Scientist: What is the target?

Colleague: A bacterial ABM domain-containing protein, or possibly one domain of it. The binder is a nanobody.

Scientist: And the site?

Colleague: A patch of strands and loops that mixes aromatic, aliphatic and charged side chains. All structures and outcomes here come from prediction, not measurement, so real binding may differ.

Scientist: Here is the target sequence: MPQATSLFTDIEAKVVGTSAVVVYSPSGKNRTRYPEGVVQIYASEDEARAHADPDKHMHAALASGPSRSSEGFKLFYLVRWLD

And the starting nanobody: QVQLQESGGGLVQAGDSLRLSCTTSGSTSSIVLVGWFRQAPGEEREFGASITFNGLTRYADSVKGRFTISRDNAKNTVYLQMNSLKAEDTAVYYCAALSWSSSDPDDVFTYWGQGTQVTVSS

The two are predicted to dock like this:
Amino acid sequence: MPQATSLFTDIEAKVVGTSAVVVYSPSGKNRTRYPEGVVQIYASEDEARAHADPDKHMHAALASGPSRSSEGFKLFYLVRWLD
Amino acid sequence: QVQLQESGGGLVQAGDSLRLSCTTSGSTSSIVLVGWFRQAPGEEREFGASITFNGLTRYADSVKGRFTISRDNAKNTVYLQMNSLKAEDTAVYYCAALSWSSSDPDDVFTYWGQGTQVTVSS
């Protein structure tokens, strides 16, 4: 068994500032930056998936942030889609 | 572009309620959400509340339970109902609209209103 363990890209993405989220994105999955107001954070990937609703443009994802923005709204950065 | 007009500010007593309105006009089809920020003298502008086109709301902890954001799509208007006002709510309230860029999907634009003064006296 290798001695090194990789925790990156695992469900523990919260450890590096990544959260399981649902993103409101009416244009689909074509963006990498999302304002805080369209992002809801959930405790787990399974919970985010359960709250997704593609018919209402609500998509489960992993995202990092939020990061402070000089424009007032904070931004999340997409890591990957879950749905 | 997008124009925003706030209204409804004024002078009220602690414990009172006040409703702010924000009407958007211009190129409104790309607007993702509308929010309210506030700025007290000598303070940084702070987030208060936001609402998406489909009704998803978010509130700052300092106003949660007292303020309610809502929208009337027929009037292109977003409202901030402010209840149980406190002296610390005294600020200029700014409406802001966030729009995604049509030319670069990773760009956003934020449009700001001129602000409306809310003063809460004890």

Numbering sequentially along each chain, what happens with L to S at position 56 in the binder's CDR2, plus P to H at position 105 in CDR3?

Colleague: A large predicted loss. Binder L56 only grazes target G37, V38 and Q40, while P105 rests against target R31 and hydrogen bonds to it through the backbone. The mutant has no reliable pose, so neither its contacts nor each mutation's share can be judged.

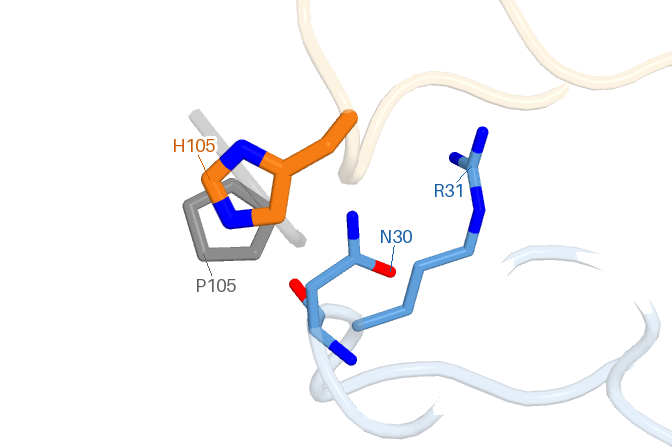
P to H at position 105 near target N30 and R31, with the old side chain gray, the new one orange and target residues blue. In every panel, a dashed line is a polar contact in that particular model; the description keeps to bonds found in a majority of the models.

Scientist: What about D to K at position 107, in CDR3?

Colleague: That is predicted to stabilize the complex, and it becomes the baseline. Binder D107 forms a salt bridge with target R33, whereas K107 has no lasting target contact. Losing a salt bridge doesn't explain a gain, though exposed ones often contribute little.

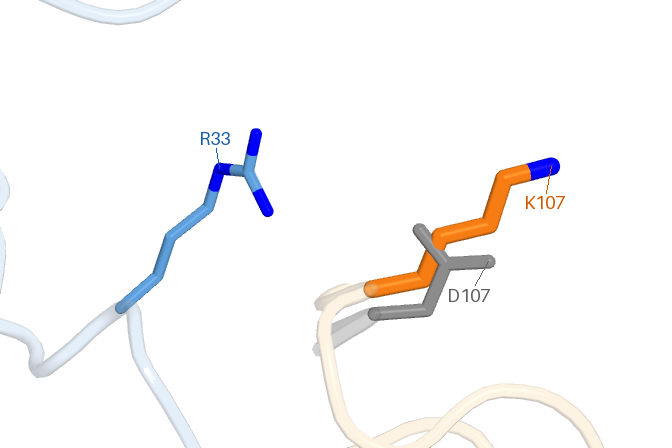
D to K at position 107, with target R33.

Scientist: And R to F at position 58, in CDR2?

Colleague: The prediction is essentially unchanged, so the baseline stays. Binder R58 makes a salt bridge with target E36; phenylalanine instead lies against target G37, V38, V39 and M58. Binder F47 gains contact with target E36 and G37, but binder L33 loses target P35. The exchanges may roughly cancel.

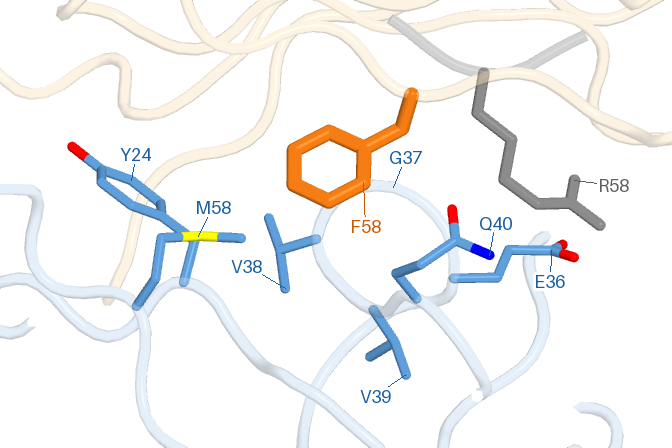
R to F at position 58, with target E36, G37, V38, V39 and M58.

Scientist: How about two in CDR3, A to W at position 96 and W to Y at position 100?

Colleague: The pair gives a predicted loss. Binder position 96 touches target F73 either way, but binder L33 loses that contact. At position 100, tryptophan covers target P26, R31 and Y34, while tyrosine meets R31 and P35 and hydrogen bonds to the Y24 backbone. The bulky W96 may crowd its neighbors, but this mutant can't separate the effects.

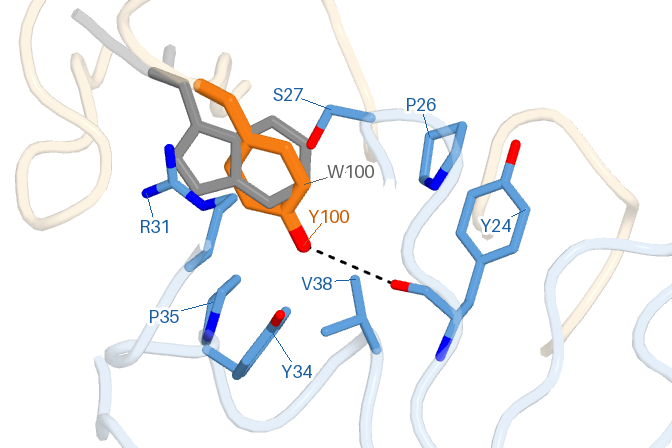
W to Y at position 100, with target Y24, P26, R31, Y34 and P35.

Scientist: What does L to V at position 33, in CDR1, do?

Colleague: It is predicted to destabilize the complex. Leucine reaches target P35, G37 and F73, while valine just brushes G37. The shorter side chain probably leaves that nonpolar surface less well covered.

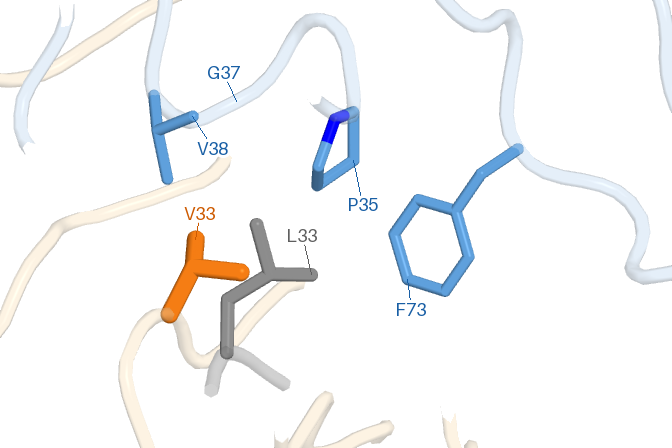
L to V at position 33, with target P35, G37 and F73.

Scientist: Suppose R to F at position 58 comes with L to I at position 98, in CDR3?

Colleague: Together they bring a predicted gain, and both enter the baseline. The pose shifts. Binder F58 gives up arginine's salt bridge to spread across target Y24, G37 through Q40, and M58, a largely uncharged surface suited to a flat ring. Binder I98 keeps leucine's contact with target P35 but not F73, and binder L33 moves from target P35 and F73 toward V38. Since F58 alone is neutral, I98 appears to matter, either by itself or by letting the ring settle.

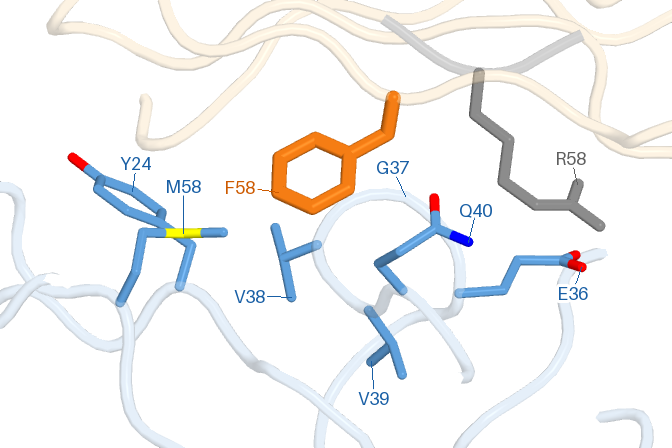
R to F at position 58, with target Y24, E36 through Q40, and M58.

Scientist: Then F to L at position 53 with F to S at position 58, both in CDR2?

Colleague: The predicted loss is large. Binder L53 sits against target Y24, which F53 hardly reaches, but S58 keeps only a glancing touch on target G37. Binder E44 also loses its salt bridge with target R68. Removing the ring's broad contact is a plausible cause, though neither mutation is isolated.

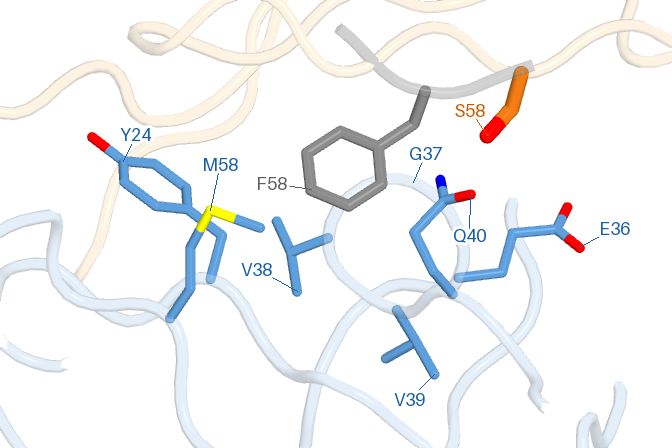
F to S at position 58, with target Y24, G37 through Q40, and M58.

Scientist: And W to Y at position 100 by itself?

Colleague: No appreciable change is predicted, and tryptophan stays. Tyrosine retains target R31 and P35 but lets go of S25, P26 and Y34, and binder S101 loses a backbone hydrogen bond to target R31. The smaller ring seems sufficient. That casts suspicion on W96 in the earlier pair, although the baseline differs.

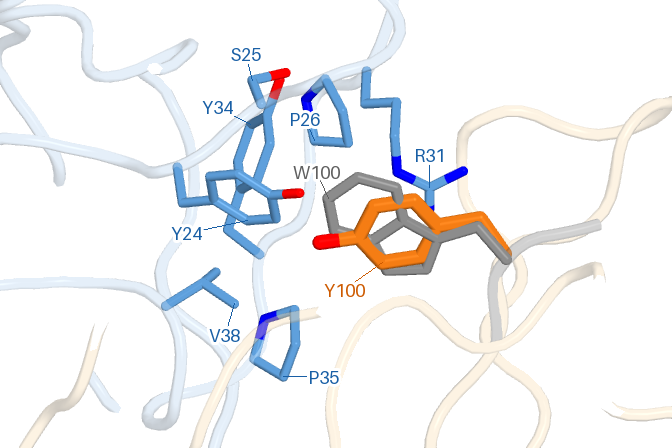
W to Y at position 100, with target S25, P26, R31, Y34 and P35.

Scientist: What about F to Y at position 58?

Colleague: It is predicted to destabilize the complex greatly. Tyrosine still lies along target G37 through Q40 but misses Y24 and M58, and binder L56 loses target K56. The added hydroxyl may be hard to accommodate, since burying a polar group without a partner is costly.

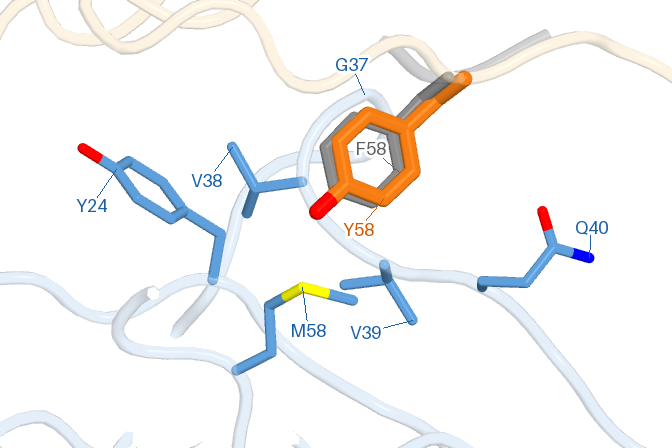
F to Y at position 58, with target Y24, G37 through Q40, and M58.

Scientist: How does S to G at position 50, in CDR2, fare?

Colleague: It brings a large predicted loss. Binder S50 nestles against target G37 and hydrogen bonds to its backbone, while glycine makes no stable contact. Target G37 has no side chain to shield its backbone, so a small hydroxyl-bearing partner probably fits well. Glycine may also loosen the binder locally.

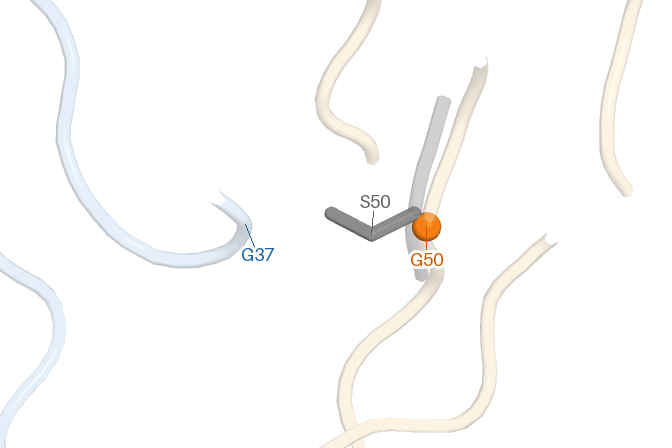
S to G at position 50, with target G37.

Scientist: And T to V at position 52, in CDR2, together with F to Y at position 58?

Colleague: This mutant is predicted to destabilize the complex. Threonine and valine have similar shapes, and both touch target Y24. Binder Y58 again misses target Y24 and M58, and binder L33 loses target V38. The loss is milder than with Y58 alone, so valine may compensate somewhat, but the contacts don't show how.

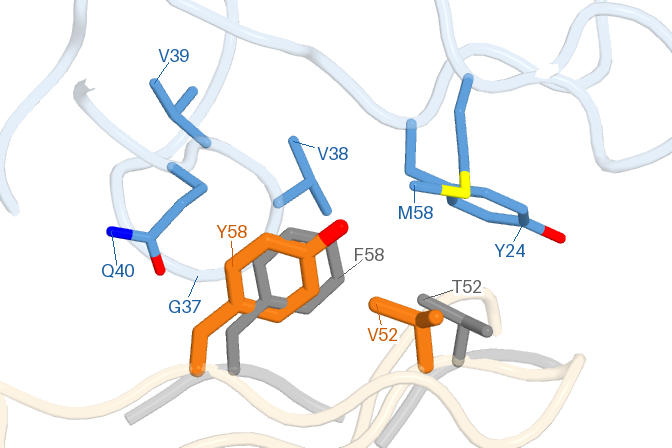
F to Y at position 58 and T to V at position 52, with target Y24, G37 through Q40, and M58.

Scientist: What follows from N to Y at position 54, in CDR2?

Colleague: A large loss is predicted. Binder N54 touches target Y24 and hydrogen bonds to the backbone of target K56. Tyrosine keeps Y24 and reaches H57, but forfeits the hydrogen bond. A compact amide apparently serves better here than extra aromatic surface.

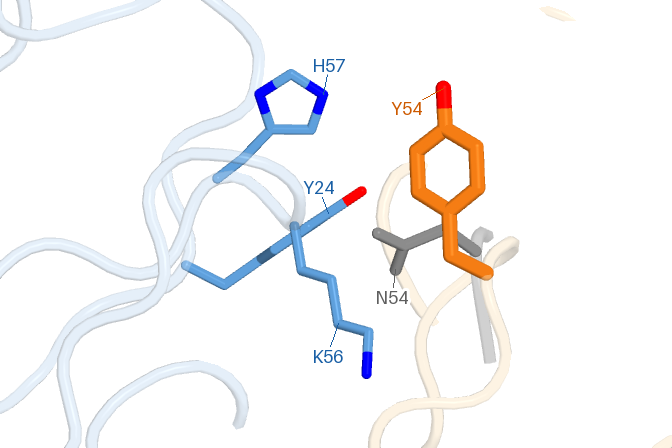
N to Y at position 54, with target Y24, K56 and H57.

Scientist: Take F to M at position 58 with T to I at position 110, in CDR3. What happens?

Colleague: They are predicted to destabilize the complex substantially. Binder M58 holds target V38, V39 and Q40 but loses Y24, G37 and the target's own M58. Binder I110 keeps threonine's contact with target F73 and adds E71, while binder D106 loses target R33. A flexible chain may replace a flat ring poorly, but either mutation could contribute.

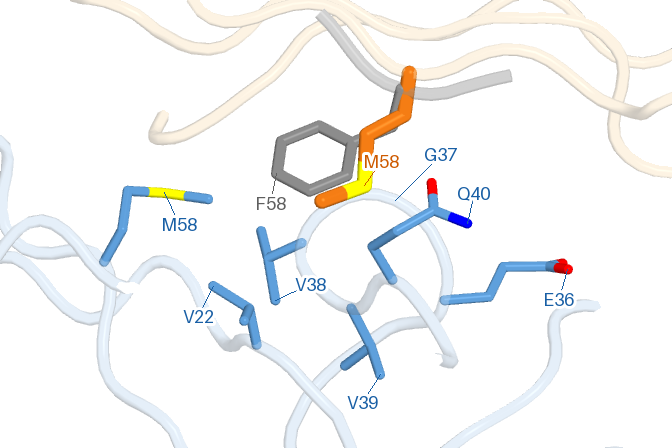
F to M at position 58, with target G37 through Q40, and M58.

Scientist: And T to S at position 110?

Colleague: That gives a predicted gain and joins the baseline. Serine stays against target F73 and adds hydrogen bonds to both the backbone and side chain of target E71. Without threonine's methyl group, the hydroxyl may be freer to face these partners.

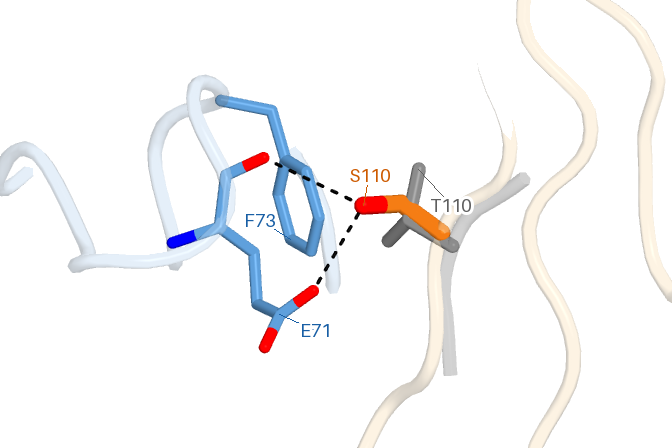
T to S at position 110, with target E71 and F73.

Scientist: What about D to N at position 106, in CDR3?

Colleague: The predicted outcome is level with the baseline, which keeps aspartate. Both residues hydrogen bond to target T32, though asparagine loses contact with target R33. The negative charge appears dispensable when the hydrogen bond survives.

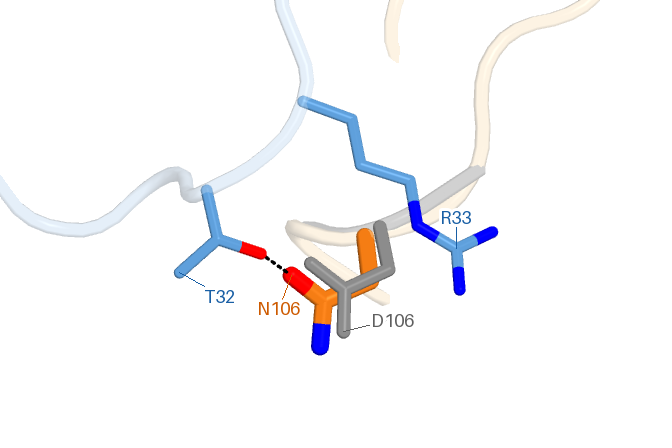
D to N at position 106, with target T32 and R33.

Scientist: And L to I at position 56?

Colleague: The prediction hardly moves, so leucine remains. Both isomers lie against target Y24, K56 and M58, suggesting that this spot accepts nonpolar bulk with either branching.

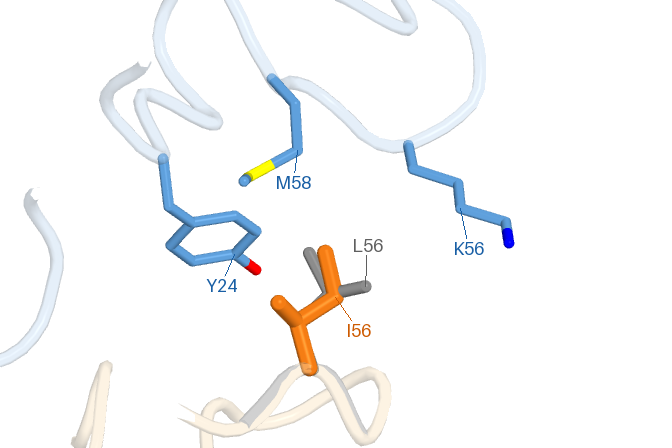
L to I at position 56, with target Y24, K56 and M58.

Scientist: How about S to I at position 110?

Colleague: The result is a predicted loss. Isoleucine touches target E71 and F73, but its side chain cannot hydrogen bond, and serine's bonds to E71 disappear. Binder I98 also loses target F73, and binder W112 loses target G72. With serine also ahead of threonine, small size and a well-placed hydroxyl both seem useful.

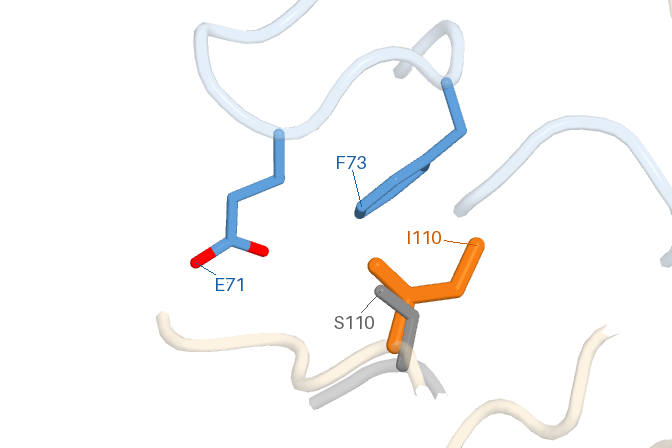
S to I at position 110, with target E71 and F73.

Scientist: And T to S at position 52 with D to G at position 106?

Colleague: That combination shows a large predicted loss. Binder S52 touches target Y24 as threonine does. Binder G106 makes a backbone hydrogen bond to target R33 but loses aspartate's bond to T32. Since asparagine keeps that bond and is tolerated, its loss or a floppier CDR3 may be responsible, though S52 can't be excluded.

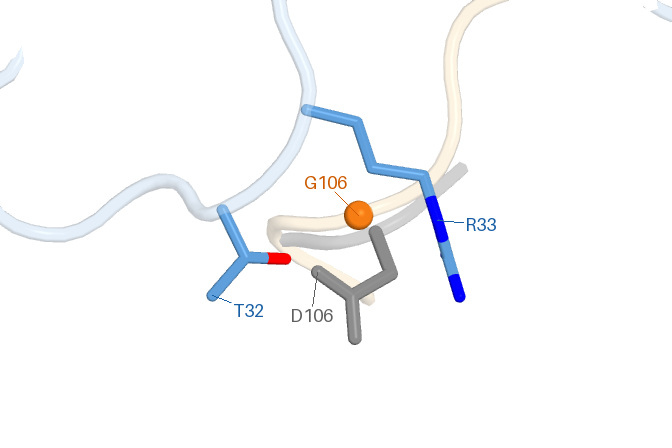
D to G at position 106, with target T32 and R33.

Scientist: Which design is best overall?

Colleague: The one carrying R to F at position 58, L to I at 98, D to K at 107 and T to S at 110. It shows a large predicted gain over the start, with a confidently modelled interface.

Its sequence is: QVQLQESGGGLVQAGDSLRLSCTTSGSTSSIVLVGWFRQAPGEEREFGASITFNGLTFYADSVKGRFTISRDNAKNTVYLQMNSLKAEDTAVYYCAAISWSSSDPDKVFSYWGQGTQVTVSS

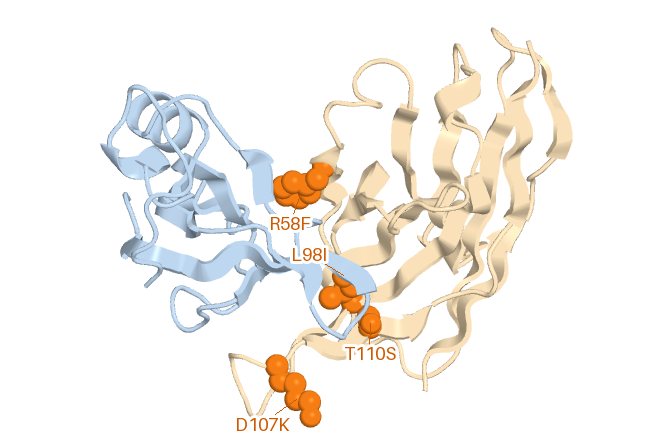
The whole final complex, with the target pale blue, the binder pale orange and side chains that differ from the start as orange spheres.

Scientist: So what does this target want from a binder?

Colleague: The predictions favor nonpolar contact combined with compact hydrogen-bonding side chains. They favor phenylalanine at binder position 58, over target G37 through Q40 and M58, when paired with I98 against target P35 and F73. Binder position 33 prefers leucine to valine, position 56 accepts leucine or isoleucine, and position 100 takes tryptophan or tyrosine beside target R31 and P35.

The favored polar anchors are binder S50 to the target G37 backbone, N54 to the target K56 backbone, S110 to target E71, and aspartate or asparagine at 106 to target T32. Lysine beats aspartate at binder position 107, for reasons the contacts leave open.

The predictions argue against tyrosine at binder positions 54 and 58, glycine at 50 and isoleucine at 110. Serine at 56, serine or methionine at 58, tryptophan at 96, histidine at 105 and glycine at 106 also warrant caution, though each appears only alongside another mutation.